# Shaping a nanobody against ribosomal protein eS24

Our target is eS24, a protein of the small ribosomal subunit in Archaea. The site we are looking at joins two strands and their connecting loop with a nearby helix.

Here is the target sequence: MVEVKIVNDYKNILIGRREINFEILHEKSSTPKREEVKEKIAAKFGVKPEQVYILSMKTKTNSWITVGVAHIYDSEERAKLILPKHIIARNAPKISREEKSES

And here is the starting nanobody: EVQLVESGGGLVQPGGSLRLSCAASGGTSSSDITGWFRQAPGKEREFVAAINSRRGTTAYADSVKGRFTISADNSKNTAYLQMNSLKPEDTAVYYCAKDVDEYSNDWGQGTLVTVSS

This is the structural model for those sequences.
């Protein structure tokens, strides 16, 4: 059973960002994929999955608990103010990934 | 802790230009992010532009792209908003804001820009 719990939620309107600390309890199942986590977080906050950026996900040692940090940005341009290029690329839609496959 | 003072507002004709300044003082800030918002009468405050001076990245509202340019001079603790090709719909009180830490922002008191014939 997979459930995303929001542990902490902070909003910074200058940046246009919401920082989310979350936990996933996935007892007897594999760690959920980043895209599934983005969709669940997006649904909880009523935003599009494209606005959600998973910065990290790490399963605690000897547990079925994965902890992570995500950002929700008002737009990709606002995200580029803060996030390094590799995080943006890792979270980009499939179409954007084709644009980044070169060089 | 950080005090922000906007300047450079005024009355200008459509098609004209203004440069707004946002001077920061009154404390130590490691903030990299400065932004501009505006509020027209009867409307909510809206994002205009922001700059991360450490990374050299900028963001603009769609309504001002190509007309406004944000920049920063870290030696003077000052950010600038160069506003070109001004339109009547740009009329508003312009506020600068600075990220104090990742969880709070400081705001200036605003400077009025009026674009009218």
């Amino acid at each position: 059973m997979v459930e995303v719990k929001i542990v902490n939620d902070y909003k910074n309107i200058l940046i246009g960002r919401r920082e989310i600390n979350f936990e996933i309890l996935h007892e007897k199942s594999s760690t959920p994929k980043r895209e599934e986590v983005k969709e669940k977080i997006a649904a909880k906050f009523g935003v599009k999955p494209e606005q959600v950026y998973i910065l990290s996900m790490k399963t605690k040692t000897n547990s079925w608990i994965t902890v992570g940090v995500a950002h929700i940005y008002d737009s990709e341009e606002r995200a580029k103010l803060i996030l390094p290029k590799h995080i943006i690329a890792r979270n980009a839609p499939k179409i954007s990934r084709e644009e980044k496959s070169e060089s | 802790e950080v005090q922000l003072v906007e300047s450079g507002g005024g009355l200008v004709q459509p098609g004209g230009s203004l440069r707004l300044s946002c001077a920061a003082s009154g404390g130590t800030s490691s903030s990299d992010i400065t932004g501009w918002f505006r509020q027209a009468p009867g409307k909510e405050r809206e994002f205009v532009a922001a700059i991360n001076s450490r990374r050299g990245t900028t963001a603009y509202a769609d309504s001002v792209k190509g007309r406004f340019t944000i920049s920063a001079d870290n030696s003077k603790n000052t950010a600038y908003l160069q506003m070109n090709s001004l339109k009547p719909e740009d009329t508003a009180v312009y506020y600068c804001a600075k990220d104090v830490d990742e969880y709070s922002n400081d705001w200036g008191q605003g400077t009025l820009v009026t674009v009218s014939s």

Numbering runs sequentially along each chain and follows no antibody scheme. Target residues are labelled as such, and all others belong to the binder. Every structure is modelled, and every effect on binding is an estimate untested by experiment.

At the start, Ile33, Phe37, Ala97 and Asn105 gather around Leu14 in the target's loop. CDR2 and its neighbouring framework meet the helix at target Glu77, Arg78 and Leu81, while CDR3 lies along the strands at target Tyr10, Asn12 and Arg17. A script chooses the replacements, and each trial builds on the running best.

## CDR3 at the strands, CDR2 at the helix

Trial 1 puts isoleucine in place of Arg55 in CDR2, with tyrosine in place of Asp99 and histidine in place of Tyr103 in CDR3. Arg55 hydrogen-bonds to the backbone of target Leu83, Asp99 bonds to target Asn12, and Tyr103 rests against target Tyr10. The combination improves predicted binding and becomes the running best. Tyr99 lies against target Asn12 and Ile15, His103 adds a backbone hydrogen bond to target Tyr10, and Ile55 only grazes the helix. A closer CDR3 fit may help, though no replacement earns the credit alone.

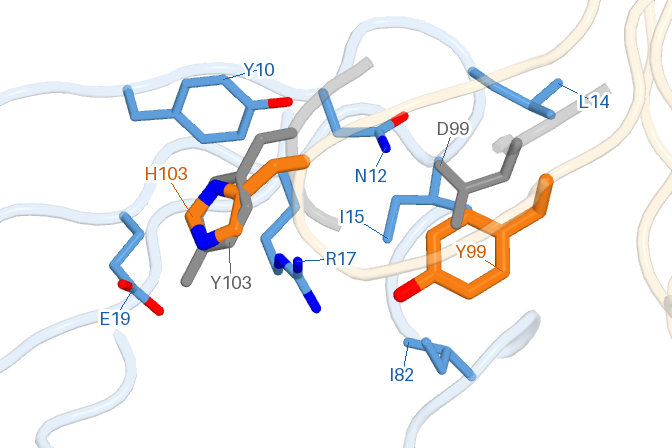
Tyrosine in place of Asp99 and histidine in place of Tyr103 near target Tyr10, Asn12 and Ile15, with old side chains gray, new ones orange and target residues blue. These views use one predicted model apiece and draw its polar contacts as dashes; the text goes by what most predictions agree on, which may be fewer bonds.

Trial 2 tries methionine in place of Asn52 and leucine in place of Asn105. The first asparagine bonds to the backbone of target Leu81; the second bonds to target Asn12 and touches target Leu14. With these in place, modelled binding is far weaker than for the running best. No reliable bound arrangement emerges, but losing both hydrogen-bonding amides is a plausible cause.

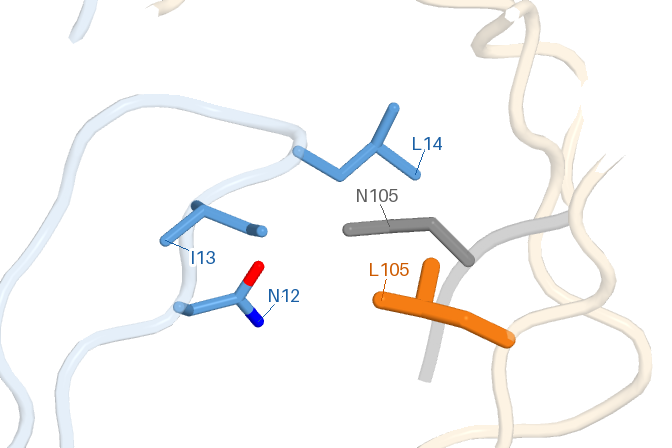
Leucine in place of Asn105, beside target Asn12, Ile13 and Leu14.

Trial 3 brings proline in place of Glu102 and tyrosine in place of His103. The old residues make backbone hydrogen bonds to target Arg17 and Tyr10, respectively, and Glu102 sits near the like-charged target Glu19. Against the running best, this pair likely ties on predicted binding, and it is not kept. Pro102 makes a backbone bond to target Asn12 instead, and Tyr103 adds a hydrogen bond to target Glu19. This stretch seems to accept alternative arrangements.

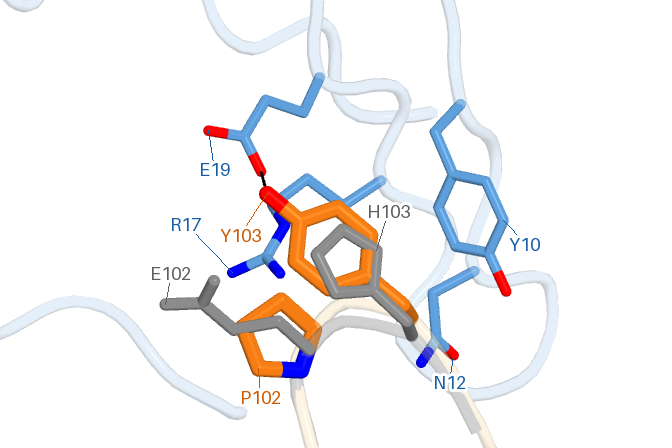
Proline in place of Glu102 and tyrosine in place of His103, with target Tyr10, Asn12, Arg17 and Glu19.

Trial 4 has serine in place of Asn52, which bonds to target Leu81, and aspartate in place of Glu102, which bonds to target Arg17. In the model, they render the binder less potent at binding. Asp102 gains a salt bridge to target Arg17, while Ser52 touches target Leu81 without bonding to it. Serine may be too short to reach that backbone.

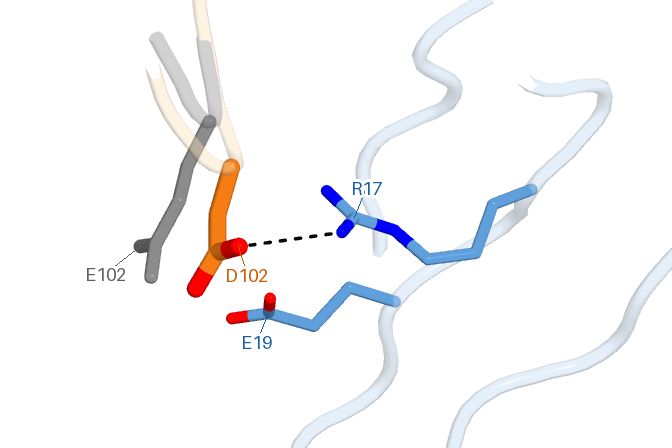
Aspartate in place of Glu102, near target Arg17 and Glu19.

## Around the target's hydrophobic loop

Trial 5 uses leucine in place of Ile33, a CDR1 residue touching target Leu14 and Ile15, and glutamine in place of His103, the partner of target Tyr10. Predicted affinity declines from the running best. Leu33 also reaches target Leu81 and Ile82, and Glu102 gains a salt bridge to target Arg17, but position 103 loses its backbone bond. That loss, or leucine's different shape, may outweigh the added contacts.

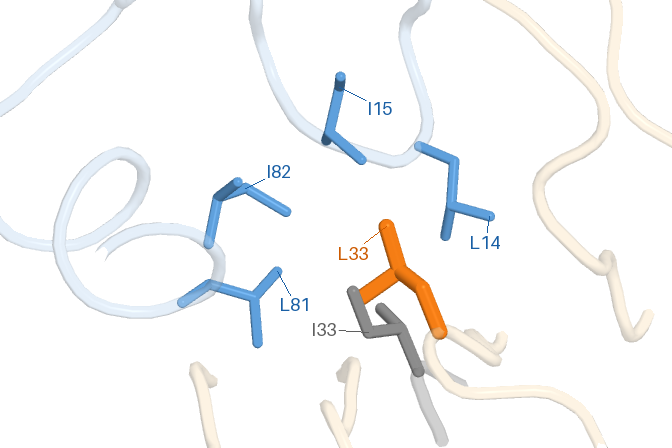
Leucine in place of Ile33, among target Leu14, Ile15, Leu81 and Ile82.

Trial 6 puts valine in place of Gly35, which grazes target Leu14 from CDR1, and arginine in place of Asp101, which makes a backbone bond to target Asn12. The pair weakens computed binding. Val35 presses against target Leu14, Arg101 finds no lasting partner, and Tyr99 trades target Asn12 for target Leu14. Either replacement could be unsettling the fit around the loop.

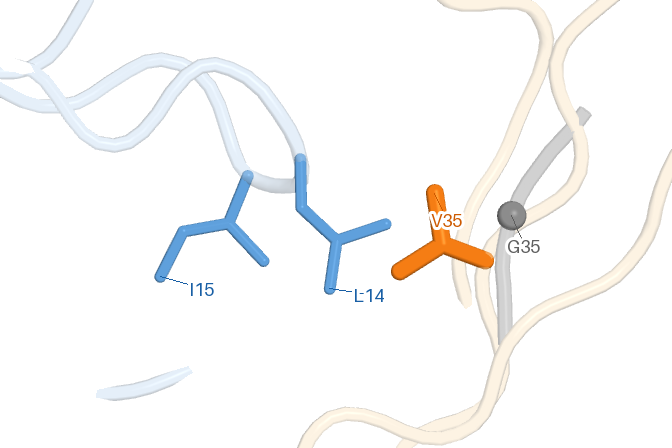
Valine in place of Gly35, beside target Leu14 and Ile15.

Trial 7 combines arginine in place of Ile33, aspartate in place of Thr57 and glycine in place of Tyr99. Ile33 and Tyr99 both contact the target's loop, while Thr57 here bonds to the backbone of target Lys80. With these in place, binding is expected to be far weaker than for the running best. The binder cannot be placed with confidence. Charge against the hydrophobic loop, a missing threonine hydroxyl and lost packing could all contribute.

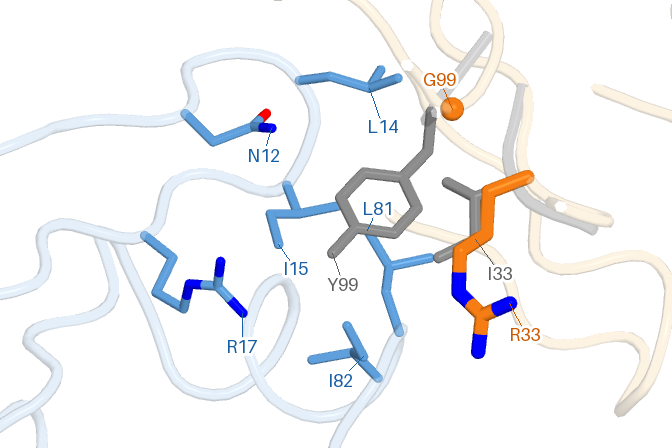
Arginine in place of Ile33 and glycine in place of Tyr99, laid onto the earlier design's pose near target Asn12, Leu14 and Ile15.

## The helix face and the CDR3 edge

Trial 8 tries phenylalanine in place of Ile55, which brushes target Lys80 and Leu81, and glutamine in place of Asp101, the backbone partner of target Asn12. Against the running best, the pair likely loses on predicted binding, by a wide margin. Phe55 hardly engages the helix, Gln101 has no stable contact, and His103 loses its backbone bond to target Tyr10. Both replacements of Asp101 accompany losses, so it may help shape CDR3.

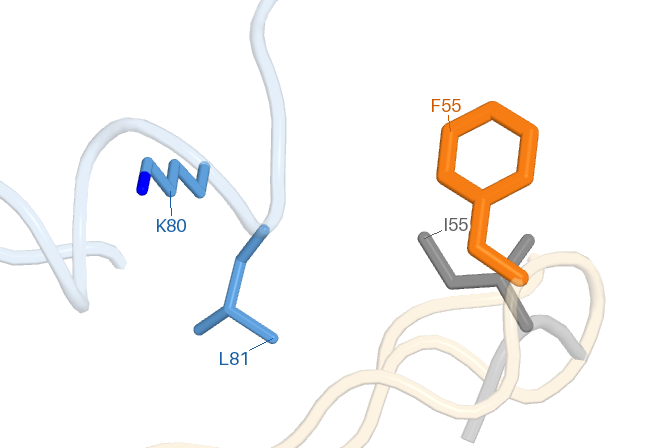
Phenylalanine in place of Ile55, near target Lys80 and Leu81.

Trial 9 has glutamine in place of Ile55, arginine in place of Ala59 and aspartate in place of Glu102. Ile55 skims the helix, Ala59 sits against target Glu77 and Leu81, and Glu102 bonds to target Arg17. Together they are predicted to render the binder far less potent at binding. There is no trustworthy complex to inspect, but arginine may be too bulky for alanine's spot, even with a glutamate nearby.

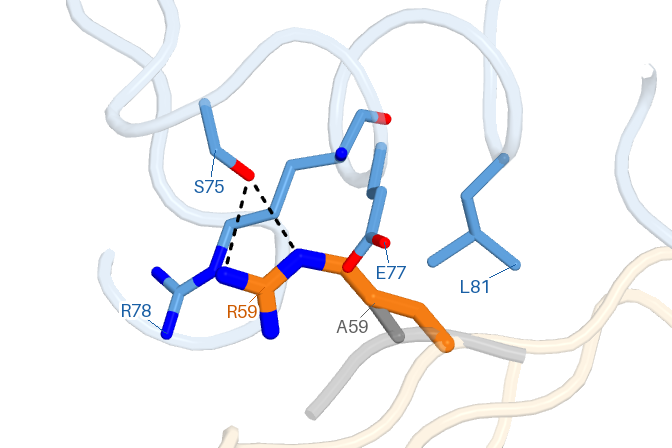
Arginine in place of Ala59, with target Glu77, Arg78 and Leu81.

Trial 10 brings aspartate in place of Ala50, which meets target Leu81 from CDR2, and alanine in place of Ser104, which lightly contacts target Tyr10 and Asn12. Computed affinity falls steeply from the running best, and the model settles on no dependable placement. One suspect is the cost of stripping water from a carboxylate to bury it against leucine.

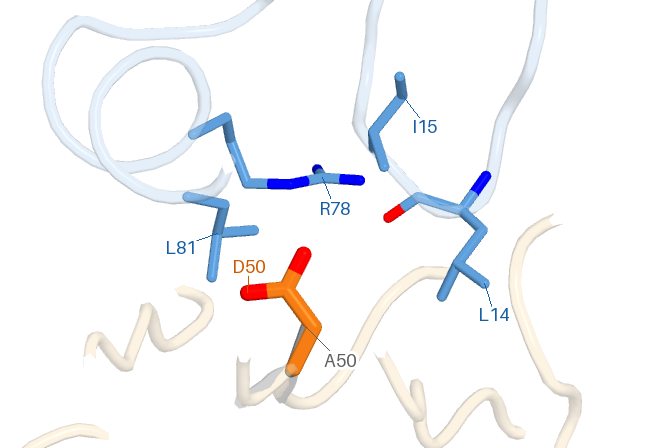
Aspartate in place of Ala50, laid onto the earlier design's pose near target Leu14, Arg78 and Leu81.

Trial 11 puts aspartate back in place of Tyr99, which lies against target Asn12 and Ile15, and arginine in place of Ser104, at the fringe of target Tyr10 and Asn12. This improves predicted binding, and both are carried forward. Neither new residue makes much contact, but Ile33 and Asn52 now lean on target Leu81, so the binder may sit better on the helix. Notice that Asp101's backbone bond disappears, suggesting it is dispensable, and that Tyr99 need not explain the first trial's gain.

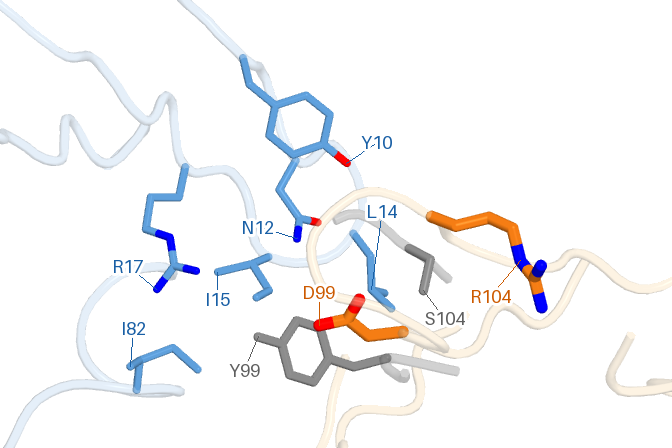
Aspartate in place of Tyr99 and arginine in place of Ser104, near target Tyr10, Asn12 and Ile15.

Trial 12 uses valine in place of Ala50, against target Leu81, and glycine in place of Arg104, which just reaches target Tyr10. With these in place, modelled binding is about the same as for the running best, which stays unchanged. Val50 touches both target Leu14 and Leu81, and Asp99 bonds to target Asn12, but His103 lets go of target Tyr10. Gains and losses may cancel.

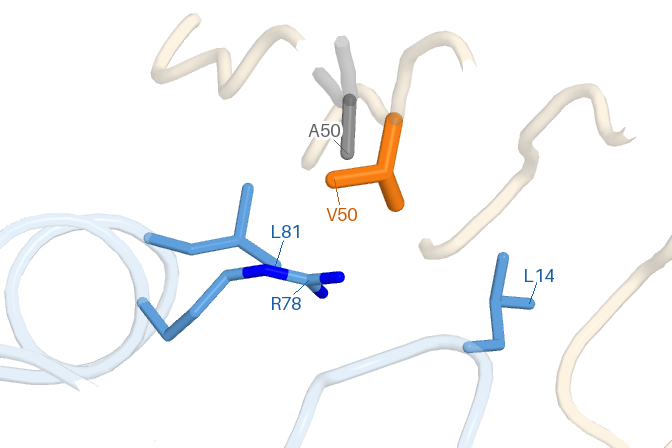
Valine in place of Ala50, among target Leu14, Arg78 and Leu81.

## Around target Asn12 and Ile15

Trial 13 combines valine in place of Thr57, leucine in place of Asp99 and tyrosine in place of His103. Thr57 now bonds to the backbone of target Leu81, Asp99 grazes the loop, and His103 holds target Tyr10. Against the running best, the trio likely loses on computed binding. Val57 touches the helix without a hydrogen bond, Leu99 makes only glancing contacts, and Tyr103 shifts to target Asn12 and Glu19. Valine resembles threonine without its hydroxyl, so the missing bond may matter.

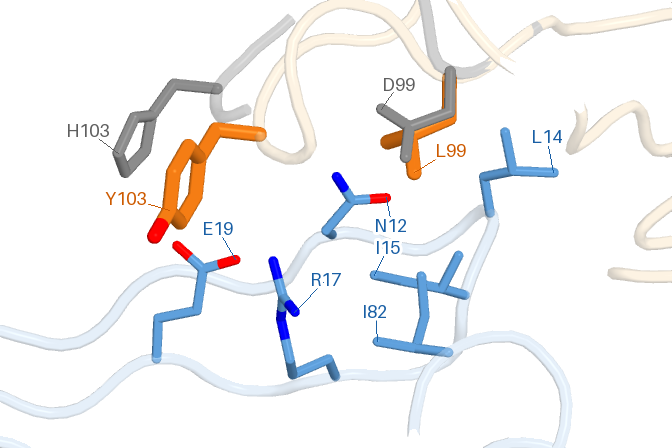
Tyrosine in place of His103 and leucine in place of Asp99 near target Asn12, Ile15 and Glu19, with the old binder laid onto the new pose.

Trial 14 tries asparagine in place of Asp32, a CDR1 residue with no persistent target contact, and tyrosine in place of Glu102, still close to target Glu19. In the model, they render the binder more potent at binding, giving a new running best. Tyr102 covers target Ile15 and makes a backbone bond to target Asn12. Asp99 also bonds to target Asn12, and Arg104 gains a backbone bond to target Tyr10. Exchanging charge repulsion for hydrophobic packing plausibly helps, although Asn32, still without a steady contact, could act indirectly.

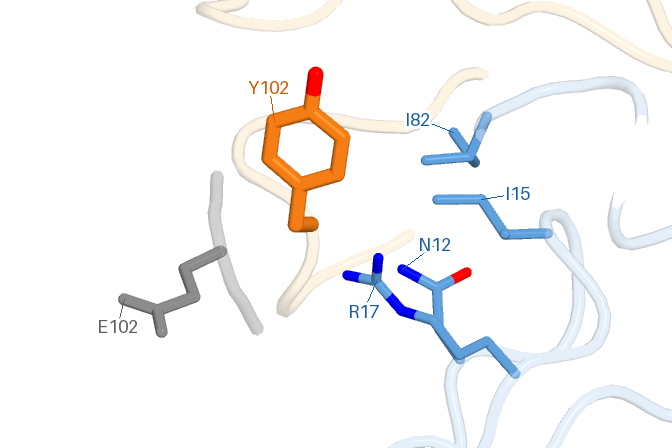
Tyrosine in place of Glu102, with target Asn12, Ile15 and Arg17.

Trial 15 has arginine in place of Ser53, which has no regular target partner, and leucine in place of Asp99, now bonded to target Asn12. Predicted affinity drops far below that of the running best. Arg53 finds no partner either, and Leu99 rests on target Ile15. Tyr102's backbone bond moves from target Asn12 to target Arg17, and Thr57 leaves target Leu81. The disturbance appears to spread across both halves of the interface.

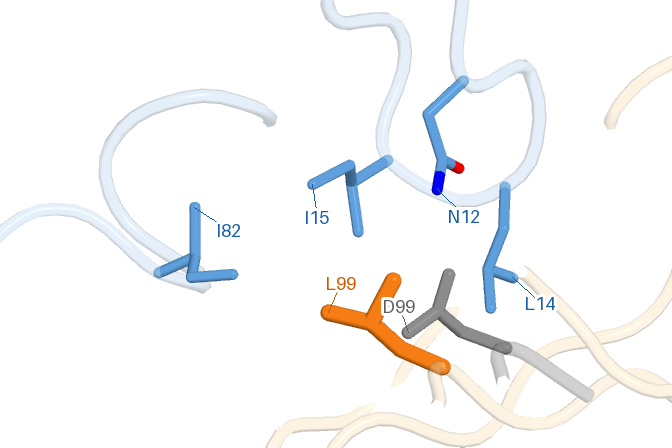
Leucine in place of Asp99, near target Asn12, Leu14 and Ile15.

Trial 16 puts glutamate in place of Gly35, isoleucine in place of Thr57 and tryptophan in place of Tyr102. Gly35 brushes target Leu14, Thr57 bonds to target Leu81, and Tyr102 engages target Asn12 and Ile15. The combination greatly weakens predicted binding and leaves no credible bound structure. A charge beside the hydrophobic loop and the loss of threonine's hydroxyl are possible causes, and tryptophan's part cannot be separated.

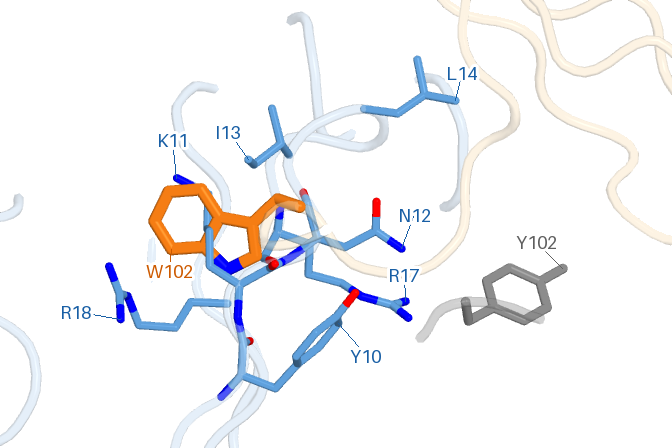
Tryptophan in place of Tyr102, laid onto the earlier design's pose near target Tyr10, Asn12 and Arg17.

## The interface as a whole

The best design overall comes from trial 14: EVQLVESGGGLVQPGGSLRLSCAASGGTSSSNITGWFRQAPGKEREFVAAINSRIGTTAYADSVKGRFTISADNSKNTAYLQMNSLKPEDTAVYYCAKDVDYHRNDWGQGTLVTVSS

It differs from the start by Asn32, Ile55, Tyr102, His103 and Arg104. Its predicted binding is far better, with moderate confidence in the modelled interface.

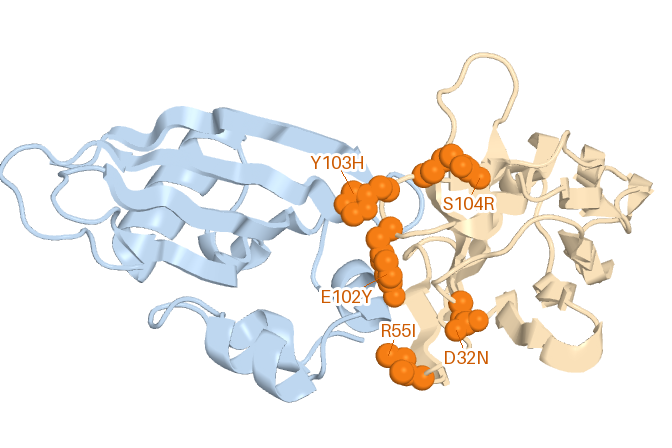
The whole final complex, with the target pale blue, the binder pale orange and side chains that differ from the start as orange spheres.

So what does this target want? Every trial changes several residues, so these preferences are inferences. Around target Ile13, Leu14 and Ile15, the predictions favor a hydrophobic cradle of Ile33, Phe37, Ala97 and Trp107, with Gly35 leaving room. At the helix, they favor small nonpolar residues at 50 and 59, with Asn52 and Thr57 bonding to the backbone of target Leu81. Phe47 against target Arg78, and Tyr60 and Lys65 at target Glu77, complete that side, though none is varied.

Along the strands, the predictions favor polar Asp99 and Asn105 at target Asn12, an uncharged Tyr102 over target Ile15, backbone bonds from 103 and 104 to target Tyr10, and keeping Asp101. They argue against charges at 33, 35 or 50, bulk at 59, leucine at 99, and giving up the hydrogen-bonding side chains at 52, 57 and 105.